Substitutions in a nanobody against a Vibrio helix-turn-helix protein

The target is a helix-turn-helix domain-containing protein from the Vibrio harveyi group, or possibly one domain of it.

Target sequence: MGVDTAIRMGMAKEKLSSSDMAGRCGVVRSTVSRWVNGKTTPSQEQQKEMAEIFRVKYNSFGGVSIRKSKPTYLD

Starting nanobody, numbered sequentially along the chain: QVQLQESGGGLVQAGGSLRLSCAASRSLFSGSVMNWYRQPPGMQRELVATITSRGKTYYADSVKGRFTISRDRARNTVYLQMNSLKPEDTGVYYCNAAVDNPYTDGDIRYWGQGTQVTVSS

In silico complex, binder last:
């Protein structure tokens, strides 16, 4: 499952519009549009923010092929 | 080029209030999103509050009901009213502007230098 699909699913689960997502991530709305359409990929830091917004663990964000990553506050 | 300057930080007792200001050196382009971030001692910077170009506001769960972001477009200034402050609110607070760049894959982001907020018990 791609990152764009995971973002769309997380937004649907949390009932977040593109405007809501933009506000919660501190980005312009067009940035969210590019993410959900697979035009660009959010940075690692932005993916960590999204995991918190979607209430999932970062290491499981994006589904099937998640690389090992640890929250930086636990290093 | 936009420059952001934060002010209003300081030392305050728990339960107290502070108002942060972020002045822009010139009018920001229509469609900008203004943010406040904070960096607690020894930790990563985290988003605290956002105000969109249309005026809608968003807050981190840890500050909801206590902090209010607002924008004065005539003065090119964004404010963060911080009430019921707690020691865990201690950190450097940064103002940030995000502006759409239609010719690249990301927004243009401008950062201030930060202002220290220290909340003592």
């Amino acid at each position: 499952m791609g990152v764009d699909t995971a973002i769309r699913m997380g937004m649907a689960k949390e009932k977040l519009s593109s405007s809501d997502m933009a506000g919660r991530c501190g980005v312009v709305r067009s940035t969210v549009s590019r993410w959900v359409n697979g035009k660009t990929t959010p940075s690692q830091e932005q993916q960590k923010e999204m995991a918190e917004i979607f209430r999932v663990k970062y290491n499981s964000f994006g589904g099937v092929s998640i690389r090992k990553s640890k929250p930086t506050y636990l290093d | 080029q936009v420059q952001l300057q934060e002010s209003g930080g300081g030392l305050v007792q728990a339960g107290g209030s502070l108002r942060l200001s972020c002045a822009a050196s010139r009018s920001l382009f229509s469609g900008s999103v203004m943010n406040w971030y904070r960096q607690p001692p020894g930790m990563q910077r985290e988003l605290v509050a956002t105000i969109t170009s249309r005026g809608k506001t968003y807050y981190a769960d840890s500050v909801k009901g206590r902090f209010t972001i607002s924008r004065d477009r005539a003065r090119n200034t964004v404010y963060l009213q911080m009430n019921s402050l707690k020691p865990e609110d201690t950190g450097v607070y940064y103002c940030n502007a995000a502006v759409d760049n239609p010719y690249t894959d990301g927004d243009i982001r401008y950062w201030g230098q930060g202002t220290q907020v220290t909340v003592s018990s």

All structures and effects on binding described here come from computed models of the complex, not from measurements.

The first variant makes the substitution Gly106Arg in the nanobody's CDR3, where the glycine only grazes Arg34 of the target. It ranks about level with the starting design, which remains the parent, the best design so far and the basis for the next variant. The new arginine also does no more than graze target Arg34, so the position appears to have room for a long, charged side chain without making use of it.

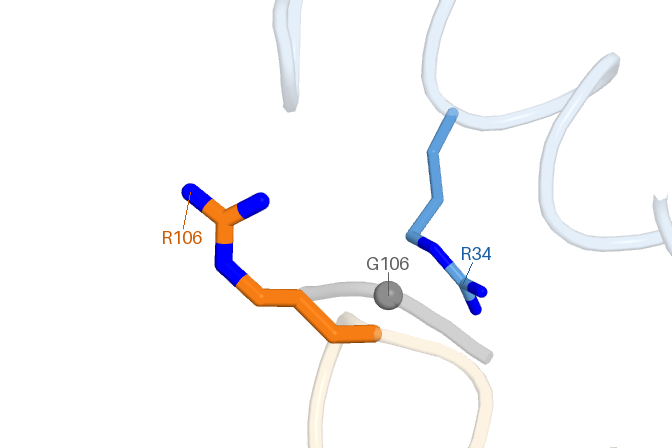
Gly106Arg beside target Arg34, with the old residue in gray, the new side chain in orange and the target in blue. Throughout, dashed lines are the polar contacts of just the one model drawn; the discussion ignores those that don't recur across predictions.

Asp105Gly removes a CDR3 side chain that rests against target Thr40. Predicted binding is essentially unchanged, and the parent is kept. The backbone of Gly105 forms a hydrogen bond with target Arg34, and binder Asp107 gains one with target Thr31. These bonds may offset the lost packing, or that packing may have been worth little in the first place.

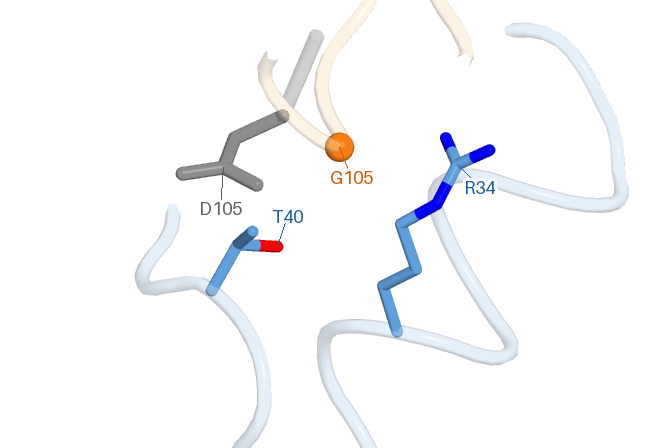
Asp105Gly with target Arg34 and Thr40.

Gly31Pro/Asp100Gly/Asp105Glu/Asp107Gln alters CDR1 and CDR3 together. In the parent, Asp100 lies against target Val28, hydrogen-bonds to Ser30 and forms a salt bridge with Arg34, while Asp105 meets target Thr40. Binder Gly31 just reaches target Val28, and Asp107 skims target Val27, Val28 and Thr31. The variant ranks lower and is dropped. Its placement on the target is too uncertain to show new contacts. Losing the well-connected Asp100 side chain is a plausible cause, but the effects of the four substitutions cannot be separated.

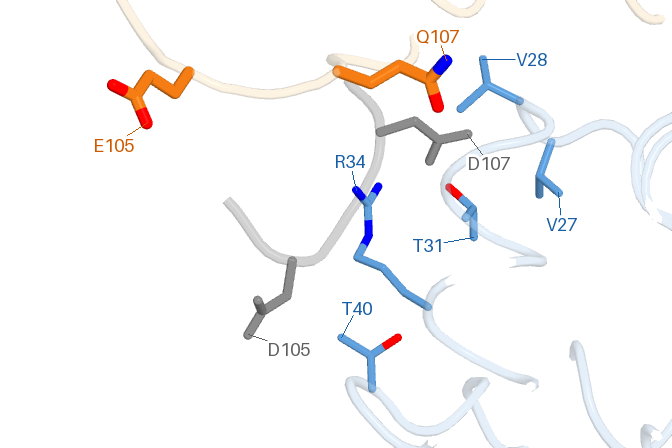
Asp105Glu and Asp107Gln overlaid on the parent's pose, with target Val27, Val28, Thr31, Arg34 and Thr40.

Arg109Gly replaces a CDR3 arginine that hydrogen-bonds to the backbone of target Gly26. The substitution is predicted to diminish binding, and no reliable pose emerges. Glycine has no side chain to donate a hydrogen bond and also makes a loop more flexible, either of which could account for the loss.

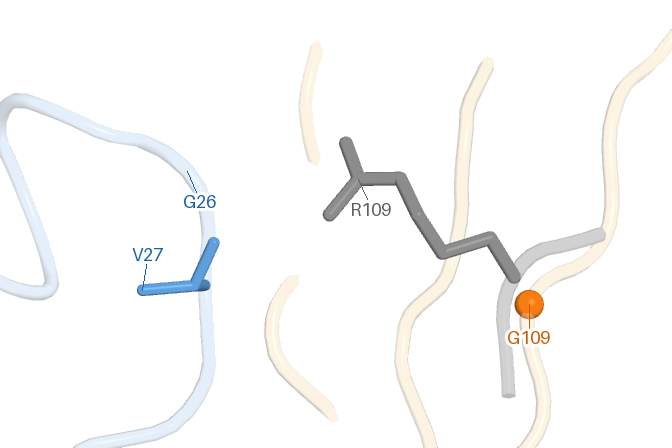
Arg109Gly overlaid on the parent's pose, with target Gly26 and Val27.

Asp107Glu adds one methylene group to the CDR3 aspartate that skims target Val27, Val28 and Thr31. The modelled interface improves greatly, and this variant becomes the parent. Glu107 packs against both valines and hydrogen-bonds to Thr31 and to the backbone of Val28. Because the charge is the same, the gain probably comes from reach: the longer chain can cover nonpolar surface while bringing its carboxylate to hydrogen-bond donors. Its neighbors in the loop adjust as well. Asp105 leaves target Thr40 and forms a salt bridge with target Arg34, and Asp100 gives up its packing against target Val28.

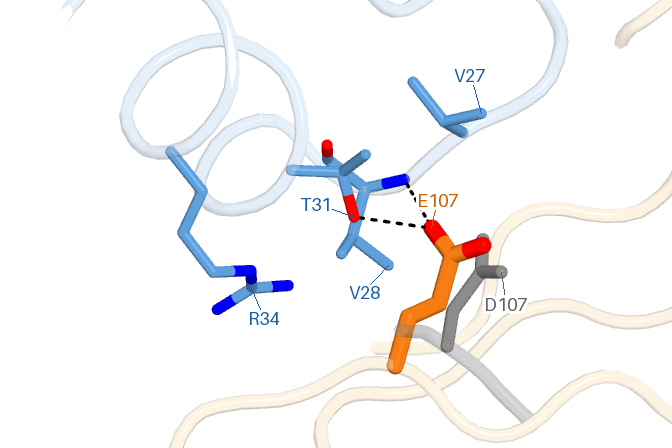
Asp107Glu with target Val27, Val28, Thr31 and Arg34.

Tyr58Phe/Gly106Leu/Ile108Thr/Arg109His spans CDR2 and CDR3. Binder Tyr58 hydrogen-bonds to target Asp20 and lies along the helical surface formed by Asp20, Gly23 and Arg24. Gly106 grazes target Arg34, Ile108 has no consistent target contact, and Arg109 bonds to the backbone of target Gly26. This variant is predicted to bind far more weakly than the parent and cannot be placed with confidence. Phenylalanine lacks the tyrosine hydroxyl and histidine is shorter than arginine, so polar anchors may be lost in both loops, although no one substitution can be singled out.

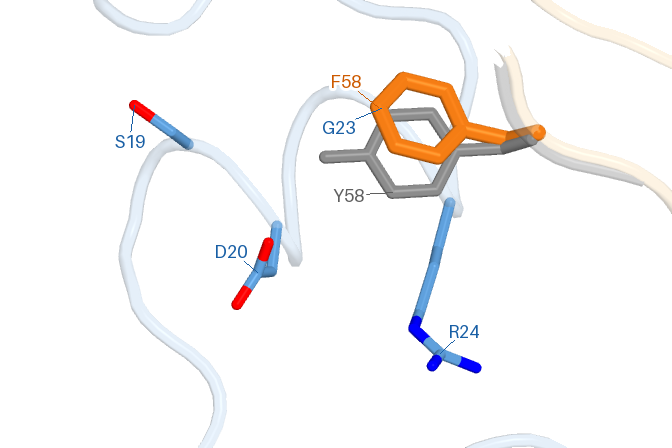
Tyr58Phe overlaid on the parent's pose, with target Ser19, Asp20, Gly23 and Arg24.

Asp100Pro changes the CDR3 residue that hydrogen-bonds to target Ser30 and pairs with the charge of target Arg34. It is predicted to destabilize the complex severely, leaving no dependable structure to inspect. Proline can make neither of those side-chain interactions, and its ring restricts the backbone. The penalty could therefore reflect lost contacts, a distorted loop or both.

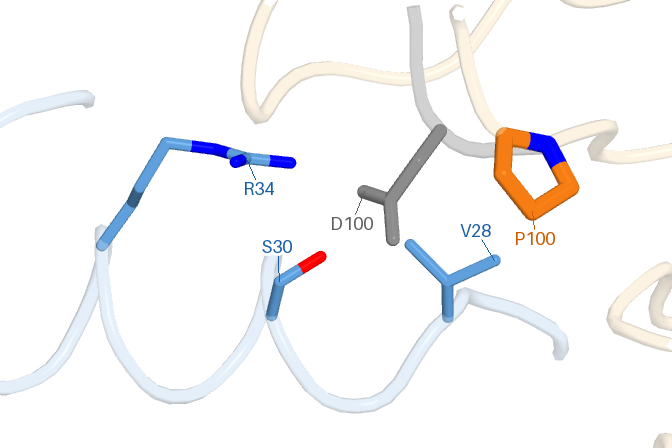
Asp100Pro overlaid on the parent's pose, with target Val28, Ser30 and Arg34.

Arg109Tyr puts an aromatic ring in place of the arginine that bonds to the backbone of target Gly26. The variant ranks far lower, and its binding pose is unresolved. With glycine and tyrosine both unfavorable here, bulk alone seems insufficient. The site probably suits a long, flexible side chain that can aim a hydrogen-bond donor at the target's main chain.

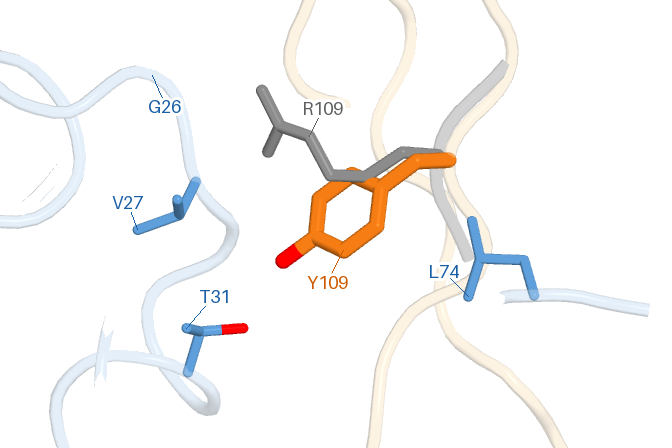
Arg109Tyr overlaid on the parent's pose, with target Gly26, Val27, Thr31 and Leu74.

Tyr58Trp enlarges the CDR2 ring that covers target Asp20, Gly23 and Arg24 and hydrogen-bonds to Asp20. The modelled interface deteriorates. Trp58 still lies against Gly23 and Arg24, but both the bond and the packing with Asp20 are gone. Tyrosine likely fits this helix because it combines a flat face, which can sit close over a glycine, with a hydroxyl placed to meet the neighboring carboxylate.

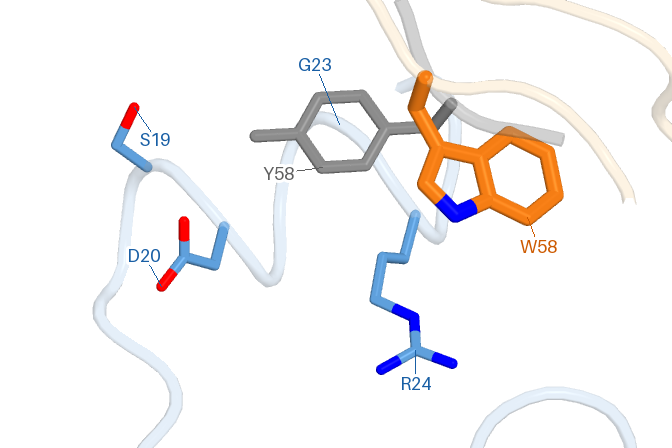
Tyr58Trp with target Ser19, Asp20, Gly23 and Arg24.

Glu107Trp replaces the glutamate that packs against target Val27 and Val28 and bonds to Thr31 and the Val28 backbone. Binding is predicted to be much weaker, and the model offers no trustworthy arrangement of the two proteins. The rigid indole is probably too large for this spot, and it has no oxygen to accept the hydrogen bonds that glutamate makes.

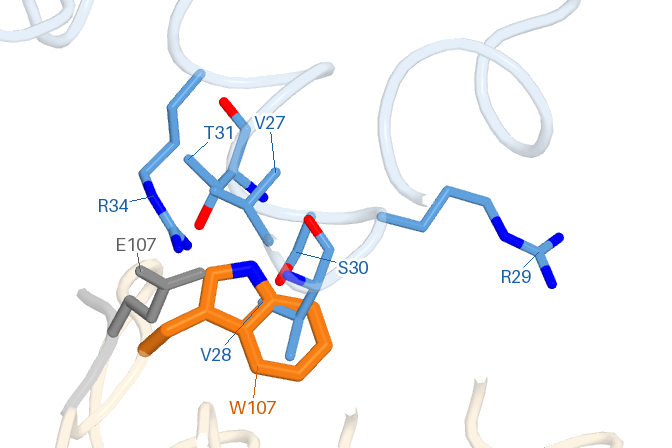
Glu107Trp overlaid on the parent's pose, with target Val27, Val28, Arg29, Ser30, Thr31 and Arg34.

Glu107Gln exchanges the same glutamate, with its contacts to target Val27, Val28 and Thr31, for the corresponding amide. The ranking hardly moves, and the parent keeps Glu107. Glutamine reproduces the packing and the hydrogen bonds, and its backbone adds a bond to target Asp75, while binder Asp105 gains packing against target Arg34. These additions bring no clear net benefit. Taken with aspartate and tryptophan, the result suggests that position 107 depends more on length and a slim polar tip than on negative charge.

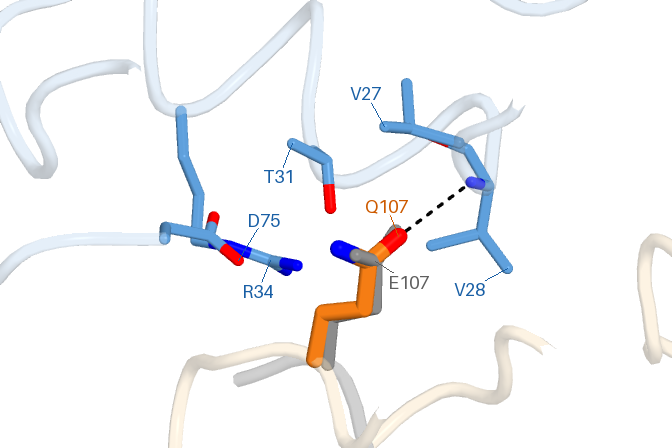
Glu107Gln with target Val27, Val28, Thr31, Arg34 and Asp75.

Thr50Ser takes a methyl group from a CDR2 residue that hydrogen-bonds to the backbone of target Gly23 and sits against Gly23 and Gly26. The variant is predicted to bind more weakly. Ser50 keeps the hydrogen bond but loses the packing, and binder Tyr58 loses its bond to target Asp20. The methyl probably fills the space left open by the target's glycines, and it may also help hold the nearby tyrosine in register with the helix.

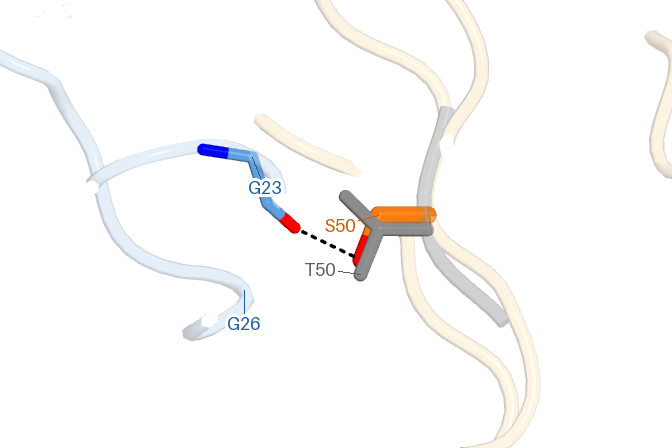
Thr50Ser with target Gly23 and Gly26.

Gly31Asn/Asn101Asp/Tyr103Pro/Gly106Arg changes one position in CDR1 and three in CDR3. Gly31 and Gly106 make only glancing contact with target Val28 and Arg34, respectively, and neither Asn101 nor Tyr103 touches the target consistently. The combination is predicted to boost binding, and all four substitutions join Glu107 in the new parent. The new residues engage the target no more than the old ones, so their own contacts do not explain the gain. Elsewhere, binder Asp100 regains its packing against target Val28, and the Asp105 backbone gains a hydrogen bond to target Arg34. An indirect effect on the shape of CDR3 is plausible, but no single substitution can take the credit, and Gly106Arg alone makes little difference in the starting design.

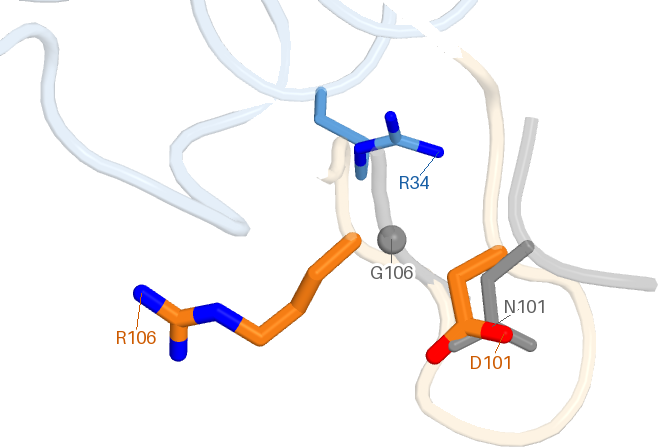
Gly106Arg and Asn101Asp with target Arg34.

Asp105Gly is now made in this parent, where the aspartate holds target Arg34 through both a salt bridge and a backbone hydrogen bond. The modelled interface deteriorates sharply. Gly105 retains the backbone bond, which points to the missing salt bridge as the likely cause, perhaps along with a looser loop. The same substitution is about neutral in the starting design, where Asp105 has no salt bridge to lose. A position that tolerates change in one parent can thus become important once its neighbors change.

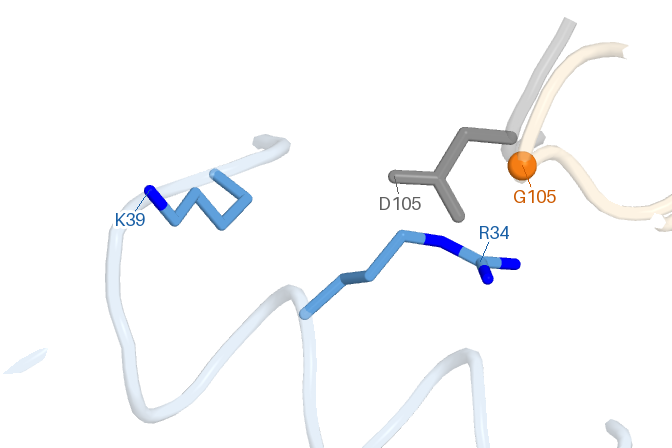
Asp105Gly with target Arg34 and Lys39.

Val33Asn introduces a polar side chain in CDR1, where the valine nestles against the target loop of Gly26, Val27 and Val28. This variant ranks far below the parent. Asn33 makes a hydrogen bond to the backbone of target Val27 but gives up the packing. The backbone bond from binder Asp105 to target Arg34 also disappears, as does a salt bridge between Arg45 of the nanobody framework and target Glu45. The new bond seems a poor trade for nonpolar contact with this loop, and the other losses suggest that Val33 helps seat the whole nanobody.

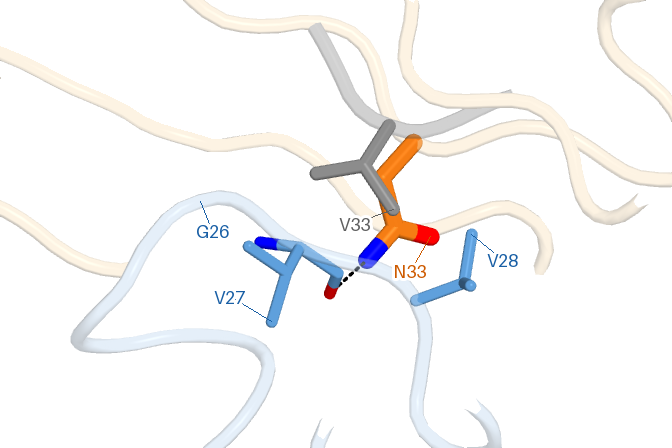
Val33Asn with target Gly26, Val27 and Val28.

Tyr58Ser keeps a hydroxyl but removes the ring from the residue that bonds to target Asp20 and covers Asp20, Gly23 and Arg24. The substitution is predicted to diminish binding, and the parent stands. Ser58 touches only target Gly23, and its hydroxyl presumably falls short of Asp20. Serine and tryptophan each preserve just part of what tyrosine does, which suggests that ring coverage and hydroxyl placement work together.

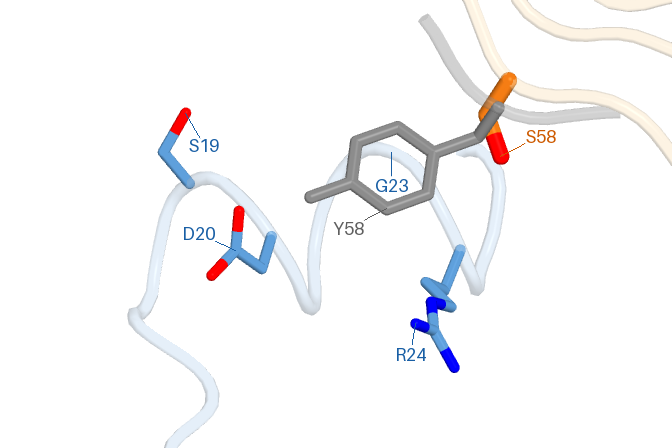
Tyr58Ser with target Ser19, Asp20, Gly23 and Arg24.

The best design overall carries Gly31Asn/Asn101Asp/Tyr103Pro/Gly106Arg/Asp107Glu. It is predicted to bind far more tightly than the starting nanobody, and its interface is modelled with confidence.

Final sequence: QVQLQESGGGLVQAGGSLRLSCAASRSLFSNSVMNWYRQPPGMQRELVATITSRGKTYYADSVKGRFTISRDRARNTVYLQMNSLKPEDTGVYYCNAAVDDPPTDREIRYWGQGTQVTVSS

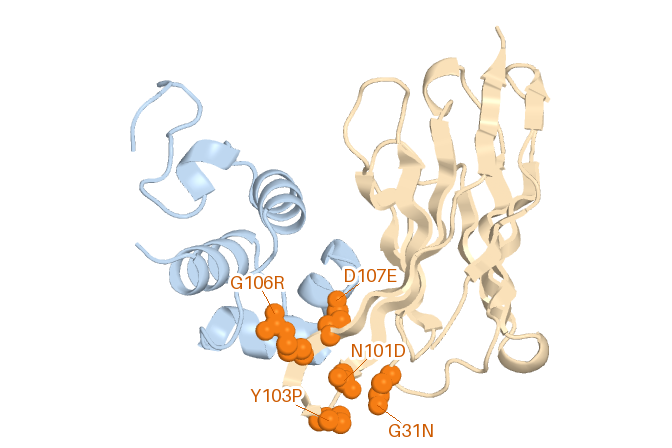
The whole final complex, with the target in pale blue, the nanobody in pale orange and the side chains that differ from the start as orange spheres.

The predictions favor a binder that covers the target's Gly26 to Val28 loop with close nonpolar packing while hydrogen-bonding to its backbone. In this nanobody that means a compact hydrophobic valine at 33, arginine at 109, and glutamate or glutamine at 107, long enough to lie across the target's valines and reach its Thr31. Next to that loop, target Arg34 is best met by the acidic side chains of binder Asp100 and Asp105, with Asp100 also bonding to target Ser30. The target helix bearing Asp20, Gly23 and Arg24 favors binder Thr50 and Tyr58, each of which pairs a hydroxyl with a packing surface. Binder Asn35, Arg45, Leu47 and Lys56 contact target Gly26, Glu45, Cys25 and Asp20, respectively, but no variant tests them.

The models disfavor trading the packing of binder Val33 for a polar contact, shortening or greatly enlarging residue 107, trimming Thr50, or giving up the side-chain bonds of Tyr58, Asp100, Arg109 and a salt-bridged Asp105. Binder positions 31, 101, 103 and 106 have little direct contact and appear to offer more freedom, with asparagine, aspartate, proline and arginine favored there as a set. Because changes in CDR3 can redistribute contacts along the loop, a substitution that looks neutral in one parent needs a fresh prediction in another.